# Nanobody side chains at the AlgF interface

AlgF is a Pseudomonas protein involved in alginate biosynthesis. The site considered here is mostly loops, with a few strand residues, and mixes hydrophobic and charged side chains.

Target sequence: MFTTIAAMGVSTTLMAAEFALYPTGPSADSAFIRFVNASPAPLDVVAQPGQAPLLLEAAQPVSLLFPVDSSKPVKGTLVSGGQKLPIDLKIEPSEFVTVFAVPDGAGIQQAVVREPDTDFNALKASLAFFNVDASCADAALLAAGRNAELFKSVPVNTAQRRLINPVQLSVQLVCANANVGAALDLGQLKAGERYSVMLVPSANGPRLLHATDTLSH

Starting nanobody (VHH): QVQLQESGGGLVQPGGSLRLSCAASGYTGLKLSMNWVRQAPGEGREWVSGINVIPNKKYYADSVKGRFTIARDNVKNTLYLLMDSLKSDDTAVYYCARIENSPKKDKTYRYWGQGTQVTVSS

Co-folded model of the target and the binder:
Amino acid sequence: MFTTIAAMGVSTTLMAAEFALYPTGPSADSAFIRFVNASPAPLDVVAQPGQAPLLLEAAQPVSLLFPVDSSKPVKGTLVSGGQKLPIDLKIEPSEFVTVFAVPDGAGIQQAVVREPDTDFNALKASLAFFNVDASCADAALLAAGRNAELFKSVPVNTAQRRLINPVQLSVQLVCANANVGAALDLGQLKAGERYSVMLVPSANGPRLLHATDTLSH
Amino acid sequence: QVQLQESGGGLVQPGGSLRLSCAASGYTGLKLSMNWVRQAPGEGREWVSGINVIPNKKYYADSVKGRFTIARDNVKNTLYLLMDSLKSDDTAVYYCARIENSPKKDKTYRYWGQGTQVTVSS
Repeated sequence: MFTTIAAMGVSTTLMAAEFALYPTGPSADSAFIRFVNASPAPLDVVAQPGQAPLLLEAAQPVSLLFPVDSSKPVKGTLVSGGQKLPIDLKIEPSEFVTVFAVPDGAGIQQAVVREPDTDFNALKASLAFFNVDASCADAALLAAGRNAELFKSVPVNTAQRRLINPVQLSVQLVCANANVGAALDLGQLKAGERYSVMLVPSANGPRLLHATDTLSH
Repeated sequence: QVQLQESGGGLVQPGGSLRLSCAASGYTGLKLSMNWVRQAPGEGREWVSGINVIPNKKYYADSVKGRFTIARDNVKNTLYLLMDSLKSDDTAVYYCARIENSPKKDKTYRYWGQGTQVTVSS
């Protein structure tokens, strides 16, 4: 039981966001991290020994966004099925980082995707498309039913983000110029909000996850 | 409920300056963004500038970069738009807009003021 309640340095991990009781917003020096479990097995994200892990299961595979101190490395551990993968990331101010646990044989591997800050418009929705599936190397995403390309070619371990009108939107994955899987309904996109669509590998081929980008409290 | 009231509009010559204010009252939650939006006669709405929470930064439309400055006073709960080097194309009704999240209700609210007229003419 150290003075860590008052001290800022020791508990700057993912779980340290629990100490930020309803702030008015993160500082200008903050960076952001989240975790995505693309594996069917449960994933624990452990910030430091003895802290309760962040649990990501198949039903809710995408975590909230956690503000972190960009002046220090973000450290922790991904734990799945007894396998442990270290997290040790330097994140730049205002950068958004998504750490994926993706299937790799009988276990998982880590894929880290970084987004620098981009344009904002409060009358538009912000939509990102992430690719962490090597079987779909230059993935495309279409607006289903409108034959409009939202993203043309997104390389593996990257993401692209664009502003779009706030519409009812379903999206269609394209790999190698062919539709893959059913269209994914994102619902009504809202002005001023951020959304993510994430292409991940699975036992049944490429699949899409999605989330509204939501800051943890 | 948040109520927004704009002020500071008026008639000004090209090259002139104005400061718009937006006083907010009754707000309850985490602000997601605080914005200025304008609408010229016969046109759609155009977003002008905003302060975001995620990331915590100021943003400007290309049409106003370098000429307009957004600022806020958290003590007075007031949003400002400092407009310099005004052009006739800046003539519009300027609205204050906020997007807020109520964590207690898990709901997002969008608030608009009634607007203030800015007219730039020689």

Numbering runs sequentially along each chain, without an antibody scheme. All structures are computed rather than measured, as is every verdict on whether a change strengthens, weakens or maintains binding.

In the starting model, the nanobody's framework and CDR1 meet the target loop from Phe120 to Leu123. CDR2 reaches target Phe32, Phe96 and Asp117, while CDR3 lies by target Ala191 to Glu193 and His217. Every change is made in the binder, on the current lead, which is initially this starting sequence.

## CDR2 and the middle of CDR3

Design 1, p.Asn52Leu/p.Ile54Leu/p.Lys57Ser, comes out far behind the start in the prediction. Originally, Asn52 rests against target Phe120, Ile54 against target Phe32, Phe96 and Leu215, and Lys57 forms a salt bridge with target Asp117. The variant has no reliable pose. Losing the charge pair may matter, but the three changes cannot be separated.

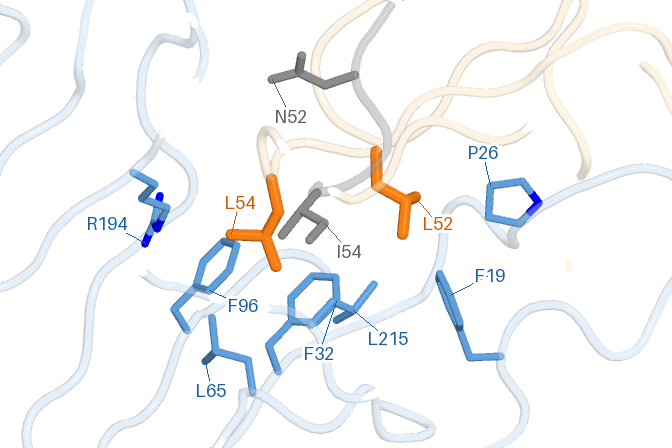
Changes p.Asn52Leu/p.Ile54Leu near target Phe32, Phe96 and Leu215, with old side chains gray, new ones orange and target residues blue. The close-ups each come from a single predicted structure, whose polar contacts are dashed; the text follows the consensus of the predictions, so the two can differ.

Design 2, p.Asn101Gln, comes out ahead in the prediction and becomes the current lead. Asn101 in CDR3 has no stable partner, whereas glutamine, one methylene longer, brushes target Thr214 and Leu215. The pose shifts, and binder Lys105 meets target Ser216. The benefit could come from extra reach or from that repositioning.

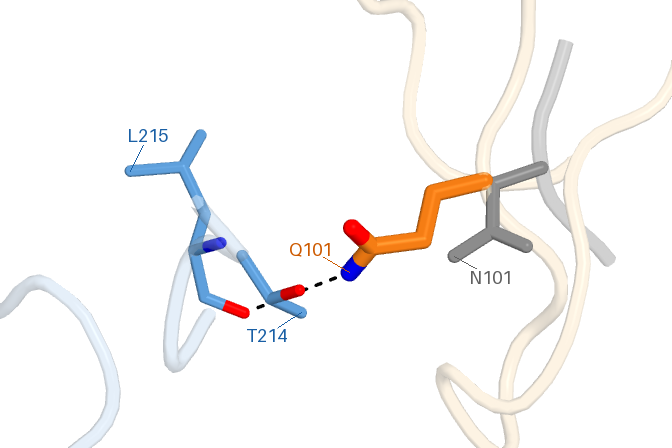
Change p.Asn101Gln beside target Thr214 and Leu215.

With p.Asp106Asn, design 3 falls far behind in the prediction. Asp106 in CDR3 only grazes target Leu14, yet its neutral counterpart leaves the complex without a dependable pose. That contact does not explain so large a loss.

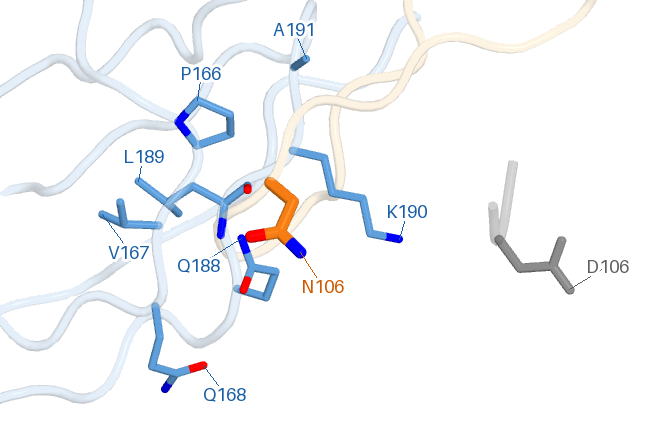
Change p.Asp106Asn overlaid on the earlier pose, near target Gln168, Lys190 and Ala191.

Design 4 combines p.Ile54Tyr/p.Pro103Tyr/p.Asp106Asn, and the prediction puts it far behind too. In the current lead, Ile54 touches target Phe96 and Leu215, while Pro103 has no lasting contact. The new side chains cannot be placed with confidence. Given design 3, Asn106 could be enough to account for the drop.

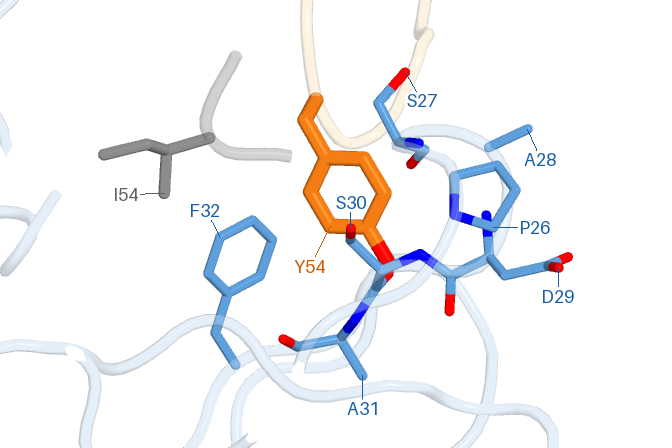
Change p.Ile54Tyr overlaid on the earlier pose, beside target Pro26 through Phe32.

Design 5, p.Pro103Tyr alone, comes out about level in the prediction and is not kept. The larger aromatic side chain reaches target His217, but the pose moves and binder Lys105 leaves target Ser216. Gain and loss may cancel.

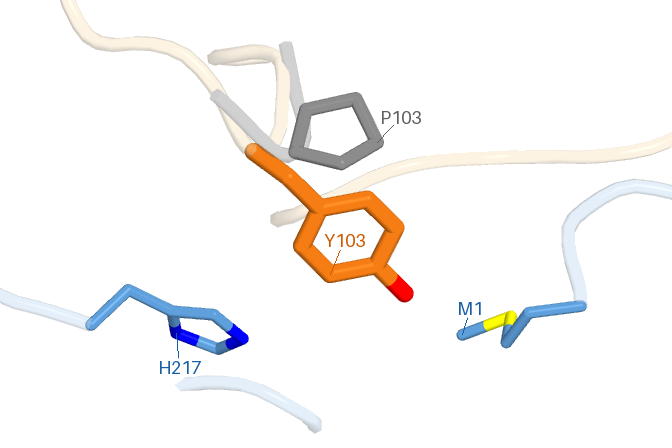
Change p.Pro103Tyr with target Met1 and His217, the old binder overlaid on the new pose.

Design 6, p.Asn52Met, also roughly ties in the prediction, so Asn52 stays. Both side chains lie against target Phe120, suggesting that the ring accepts an amide or a flexible hydrophobic neighbour. As the pose adjusts, binder Pro55 gains target Phe32, while binder Ile54 and Pro55 both lose target Phe96.

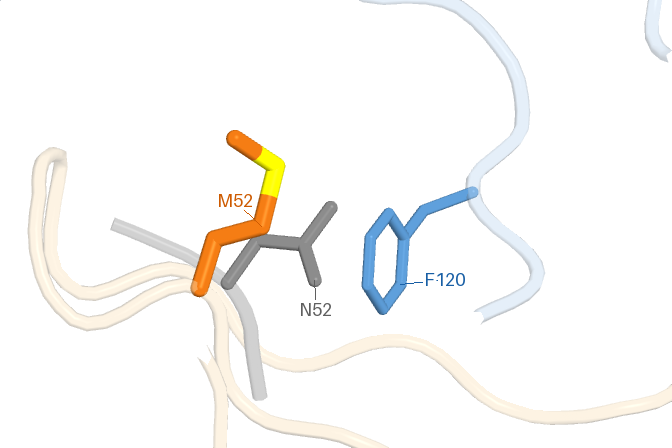
Change p.Asn52Met next to target Phe120.

## Around the target's Ala122 and Glu193

The prediction places design 7, p.Ile99Thr, far behind. Ile99 in CDR3 sits against target Gly192, and the threonine variant has no trustworthy pose. Glycine leaves its backbone accessible, and a smaller, more polar side chain probably covers it less well.

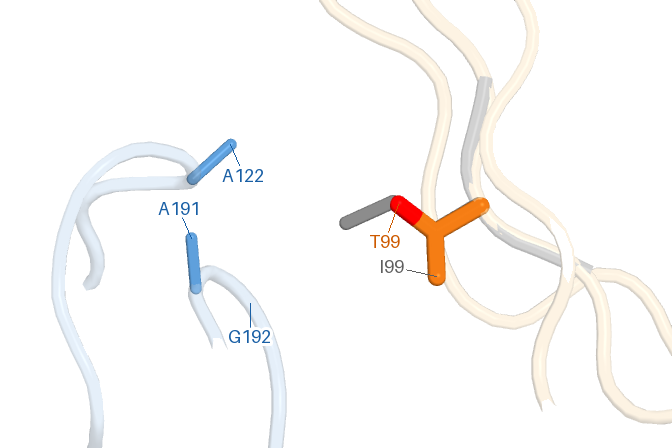
Change p.Ile99Thr overlaid on the earlier pose, with target Ala122, Ala191 and Gly192.

Design 8, p.Arg110Glu, comes out far behind in the prediction. Arg110 in CDR3 forms a salt bridge with target Glu193, hydrogen-bonds to the backbone of target Ala191 and lies against target Lys190 despite their like charges. In the shifted pose, glutamate merely skims Ala191. Repulsion from Glu193 is a plausible cause, though this change also removes arginine's interactions.

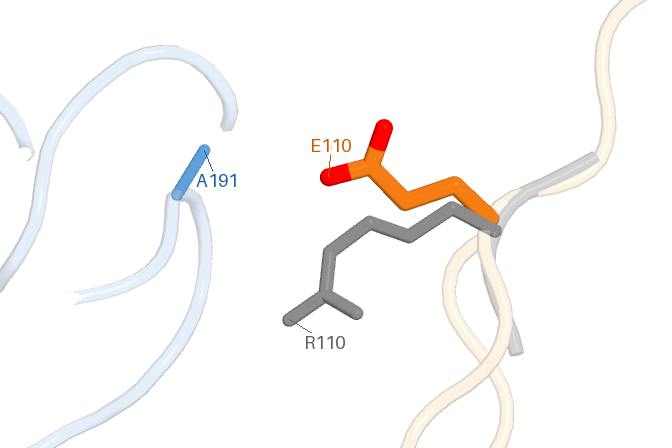
Change p.Arg110Glu near target Ala191, the old binder overlaid on the new pose.

Design 9, p.Leu30Phe/p.Ser33Ile/p.Asn35Arg, lands far behind in the prediction. In the current lead's CDR1, Leu30 lightly touches target Leu215 and His217, Ser33 meets target Phe120, and Asn35 meets target Ala122. All three replacements are bulkier, so crowding is possible, but there is no credible pose and no single change can be blamed.

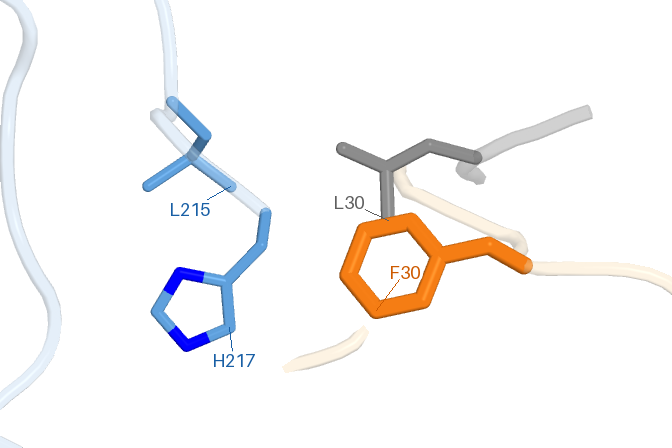
Change p.Leu30Phe overlaid on the earlier pose, beside target Leu215 and His217.

## The target's Phe32 patch and the surface facing CDR3

Design 10, p.Lys31Val/p.Ile54Tyr/p.Pro103Tyr, comes out ahead in the prediction, and all three changes enter the current lead. Tyr54 contacts target Pro26, Phe32 and Leu215, where isoleucine met Phe96 and Leu215. Binder positions 31 and 103 lack a consistent partner before and after. With the pose shifted, binder Leu30, Pro55 and Gln101 settle against target His217, Phe32 and Leu215 respectively, while binder Arg110 loses its hydrogen bond to target Ala191.

An aromatic ring plausibly suits this hydrophobic patch. Still, although Tyr103 alone is neutral, nothing separates Tyr54 from Val31 or from a combined effect.

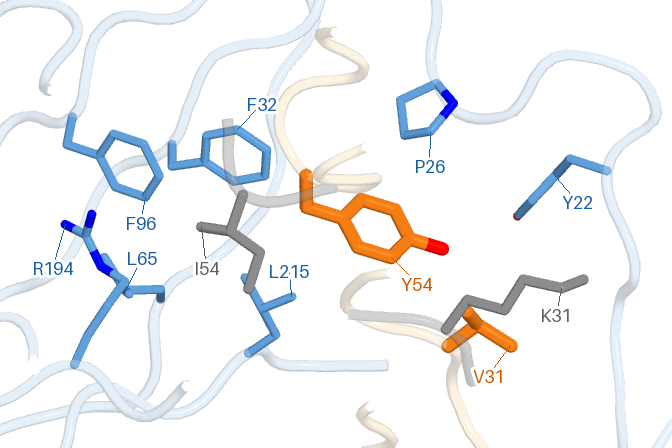
Changes p.Lys31Val/p.Ile54Tyr with target Pro26, Phe32, Phe96 and Leu215.

Design 11 repeats p.Asp106Asn on this background and again comes out far behind in the prediction. Asp106 has no persistent target contact here, and the variant's placement is uncertain. The carboxylate might support the shape of CDR3 or its charge balance, but the contacts offer no explanation.

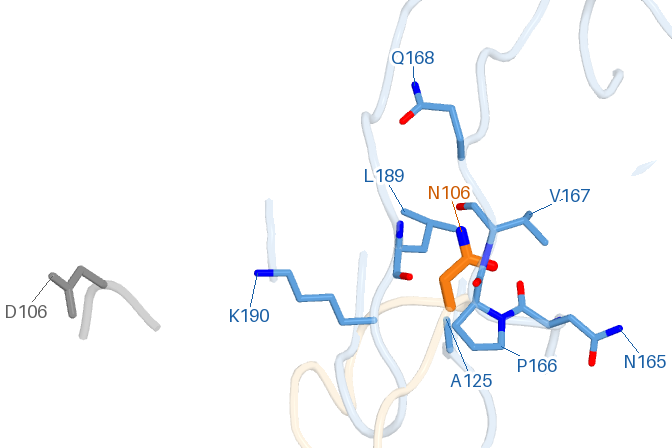
Change p.Asp106Asn overlaid on the earlier pose, near target Asn165, Gln168 and Lys190.

Design 12, p.Ile99Ser, trails far behind in the prediction. Ile99 now touches target Ala122 and Gly192, and serine holds neither. The pose moves, separating binder Ser33, Pro55 and Lys105 from target Phe120, Phe32 and Thr214 respectively. Together with the threonine result, this suggests that hydrophobic bulk here helps seat the nanobody.

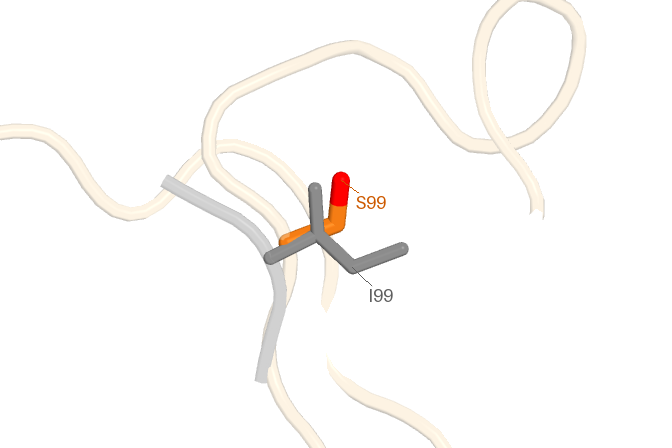
Change p.Ile99Ser, the old binder overlaid on the new pose, with no target residue close enough to draw.

Design 13, p.Lys105Thr, moves ahead in the prediction and becomes the current lead. Lys105 lies against target Leu64, Thr214, Ser216 and His217, whereas threonine has no regular partner. In the new pose, binder Tyr103 rests on target His217 and makes a backbone hydrogen bond with it, and framework Arg45 reaches target Leu123. Binder Leu30 and Pro55 lose target His217 and Phe32, and binder Thr108 loses a hydrogen bond to target Glu193. The benefit therefore seems indirect, perhaps because a shorter side chain lets CDR3 settle differently.

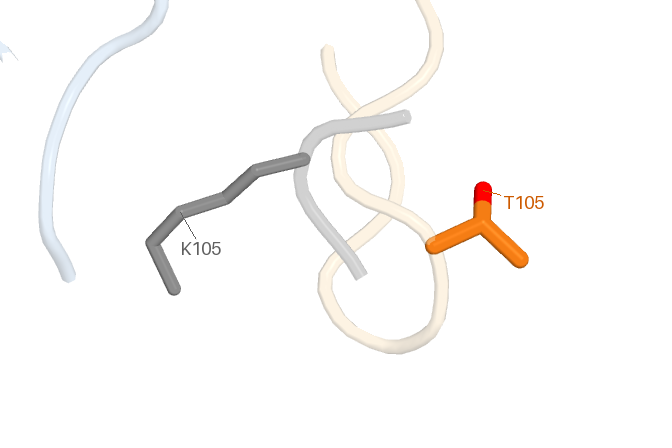
Change p.Lys105Thr, the old binder overlaid on the new pose, with no target residue within drawing range.

Design 14, p.Arg110Ser, comes out about even in the prediction and is not carried forward. The pose shifts and serine only brushes target Ala191, giving up the salt bridge to target Glu193 but also the like-charge encounter with target Lys190. These effects may offset each other. Since arginine proves replaceable here, design 8 more likely suffers from its added negative charge, although the backgrounds differ.

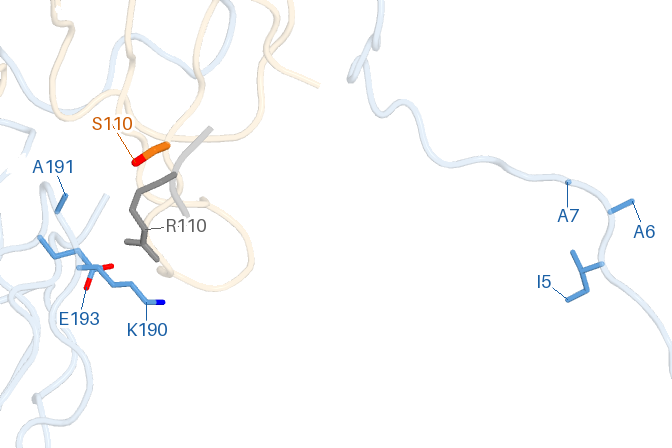
Change p.Arg110Ser with target Lys190, Ala191 and Glu193.

## CDR1 and the base of CDR3

Design 15, p.Leu30Ile/p.Arg98Asn/p.Tyr111Asn, is roughly level in the prediction, leaving the current lead in place. Ile30 keeps leucine's contact with target Leu215 and adds His217, while binder positions 98 and 111 engage nothing consistently in either form. The pose shifts, so binder Tyr54 gains target Leu65, Phe96 and Arg194, while binder Arg45 and Arg110 leave target Leu123 and Lys190. The rearranged packing brings no clear net benefit.

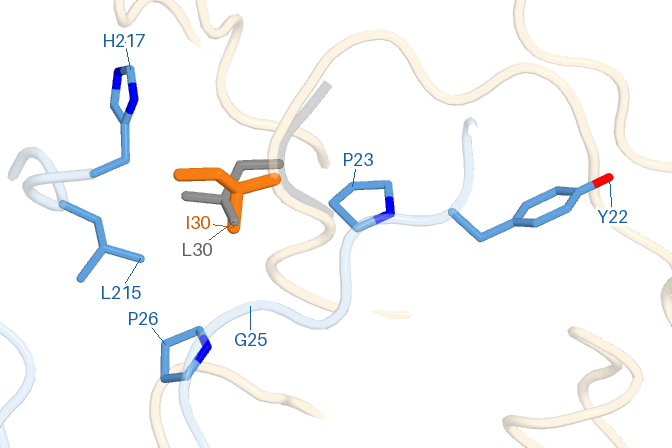
Change p.Leu30Ile near target Pro26, Leu215 and His217.

## The interface as a whole

The best overall is design 13, which carries p.Lys31Val/p.Ile54Tyr/p.Asn101Gln/p.Pro103Tyr/p.Lys105Thr. It comes out far ahead of the start in the prediction, with a confidently modelled interface.

Its sequence: QVQLQESGGGLVQPGGSLRLSCAASGYTGLVLSMNWVRQAPGEGREWVSGINVYPNKKYYADSVKGRFTIARDNVKNTLYLLMDSLKSDDTAVYYCARIEQSYKTDKTYRYWGQGTQVTVSS

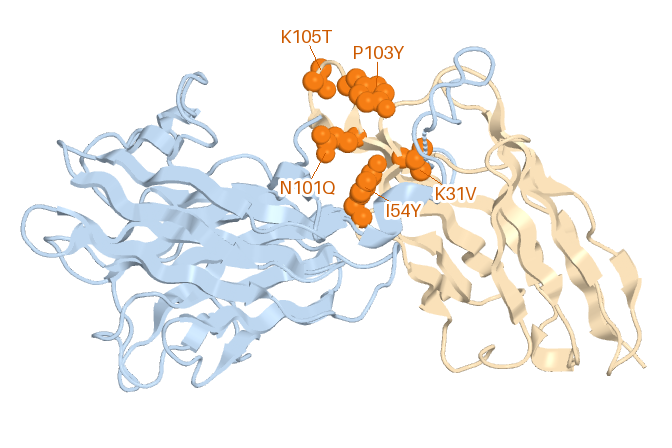
The final complex, with the target pale blue, the binder pale orange and side chains that differ from the start as orange spheres.

In this model, binder Trp47 lies along target Phe120 to Leu123. Binder Val37, Arg45 and Trp112 gather around Leu123, and binder Ser33, Asn52 and Tyr59 around Phe120. Binder Lys57 pairs with target Asp117. Of these binder positions, only 52 is tested alone, and it tolerates methionine.

The predictions favor hydrophobic isoleucine at binder position 99, over target Gly192, and aspartate at 106, which in the final pose touches target Thr214 and hydrogen-bonds to His217. They also favor glutamine at 101, which hydrogen-bonds to the backbone of target Leu215, and threonine over lysine at 105. Tyrosine at 54, against target Phe32 and Leu215, is supported only together with binder Val31 and Tyr103. Position 110 accepts arginine or serine.

They disfavor small polar residues at 99, asparagine at 106 and glutamate at 110. The bulkier CDR1 combination and the CDR2 combination that removes Lys57 are also predicted to weaken binding greatly.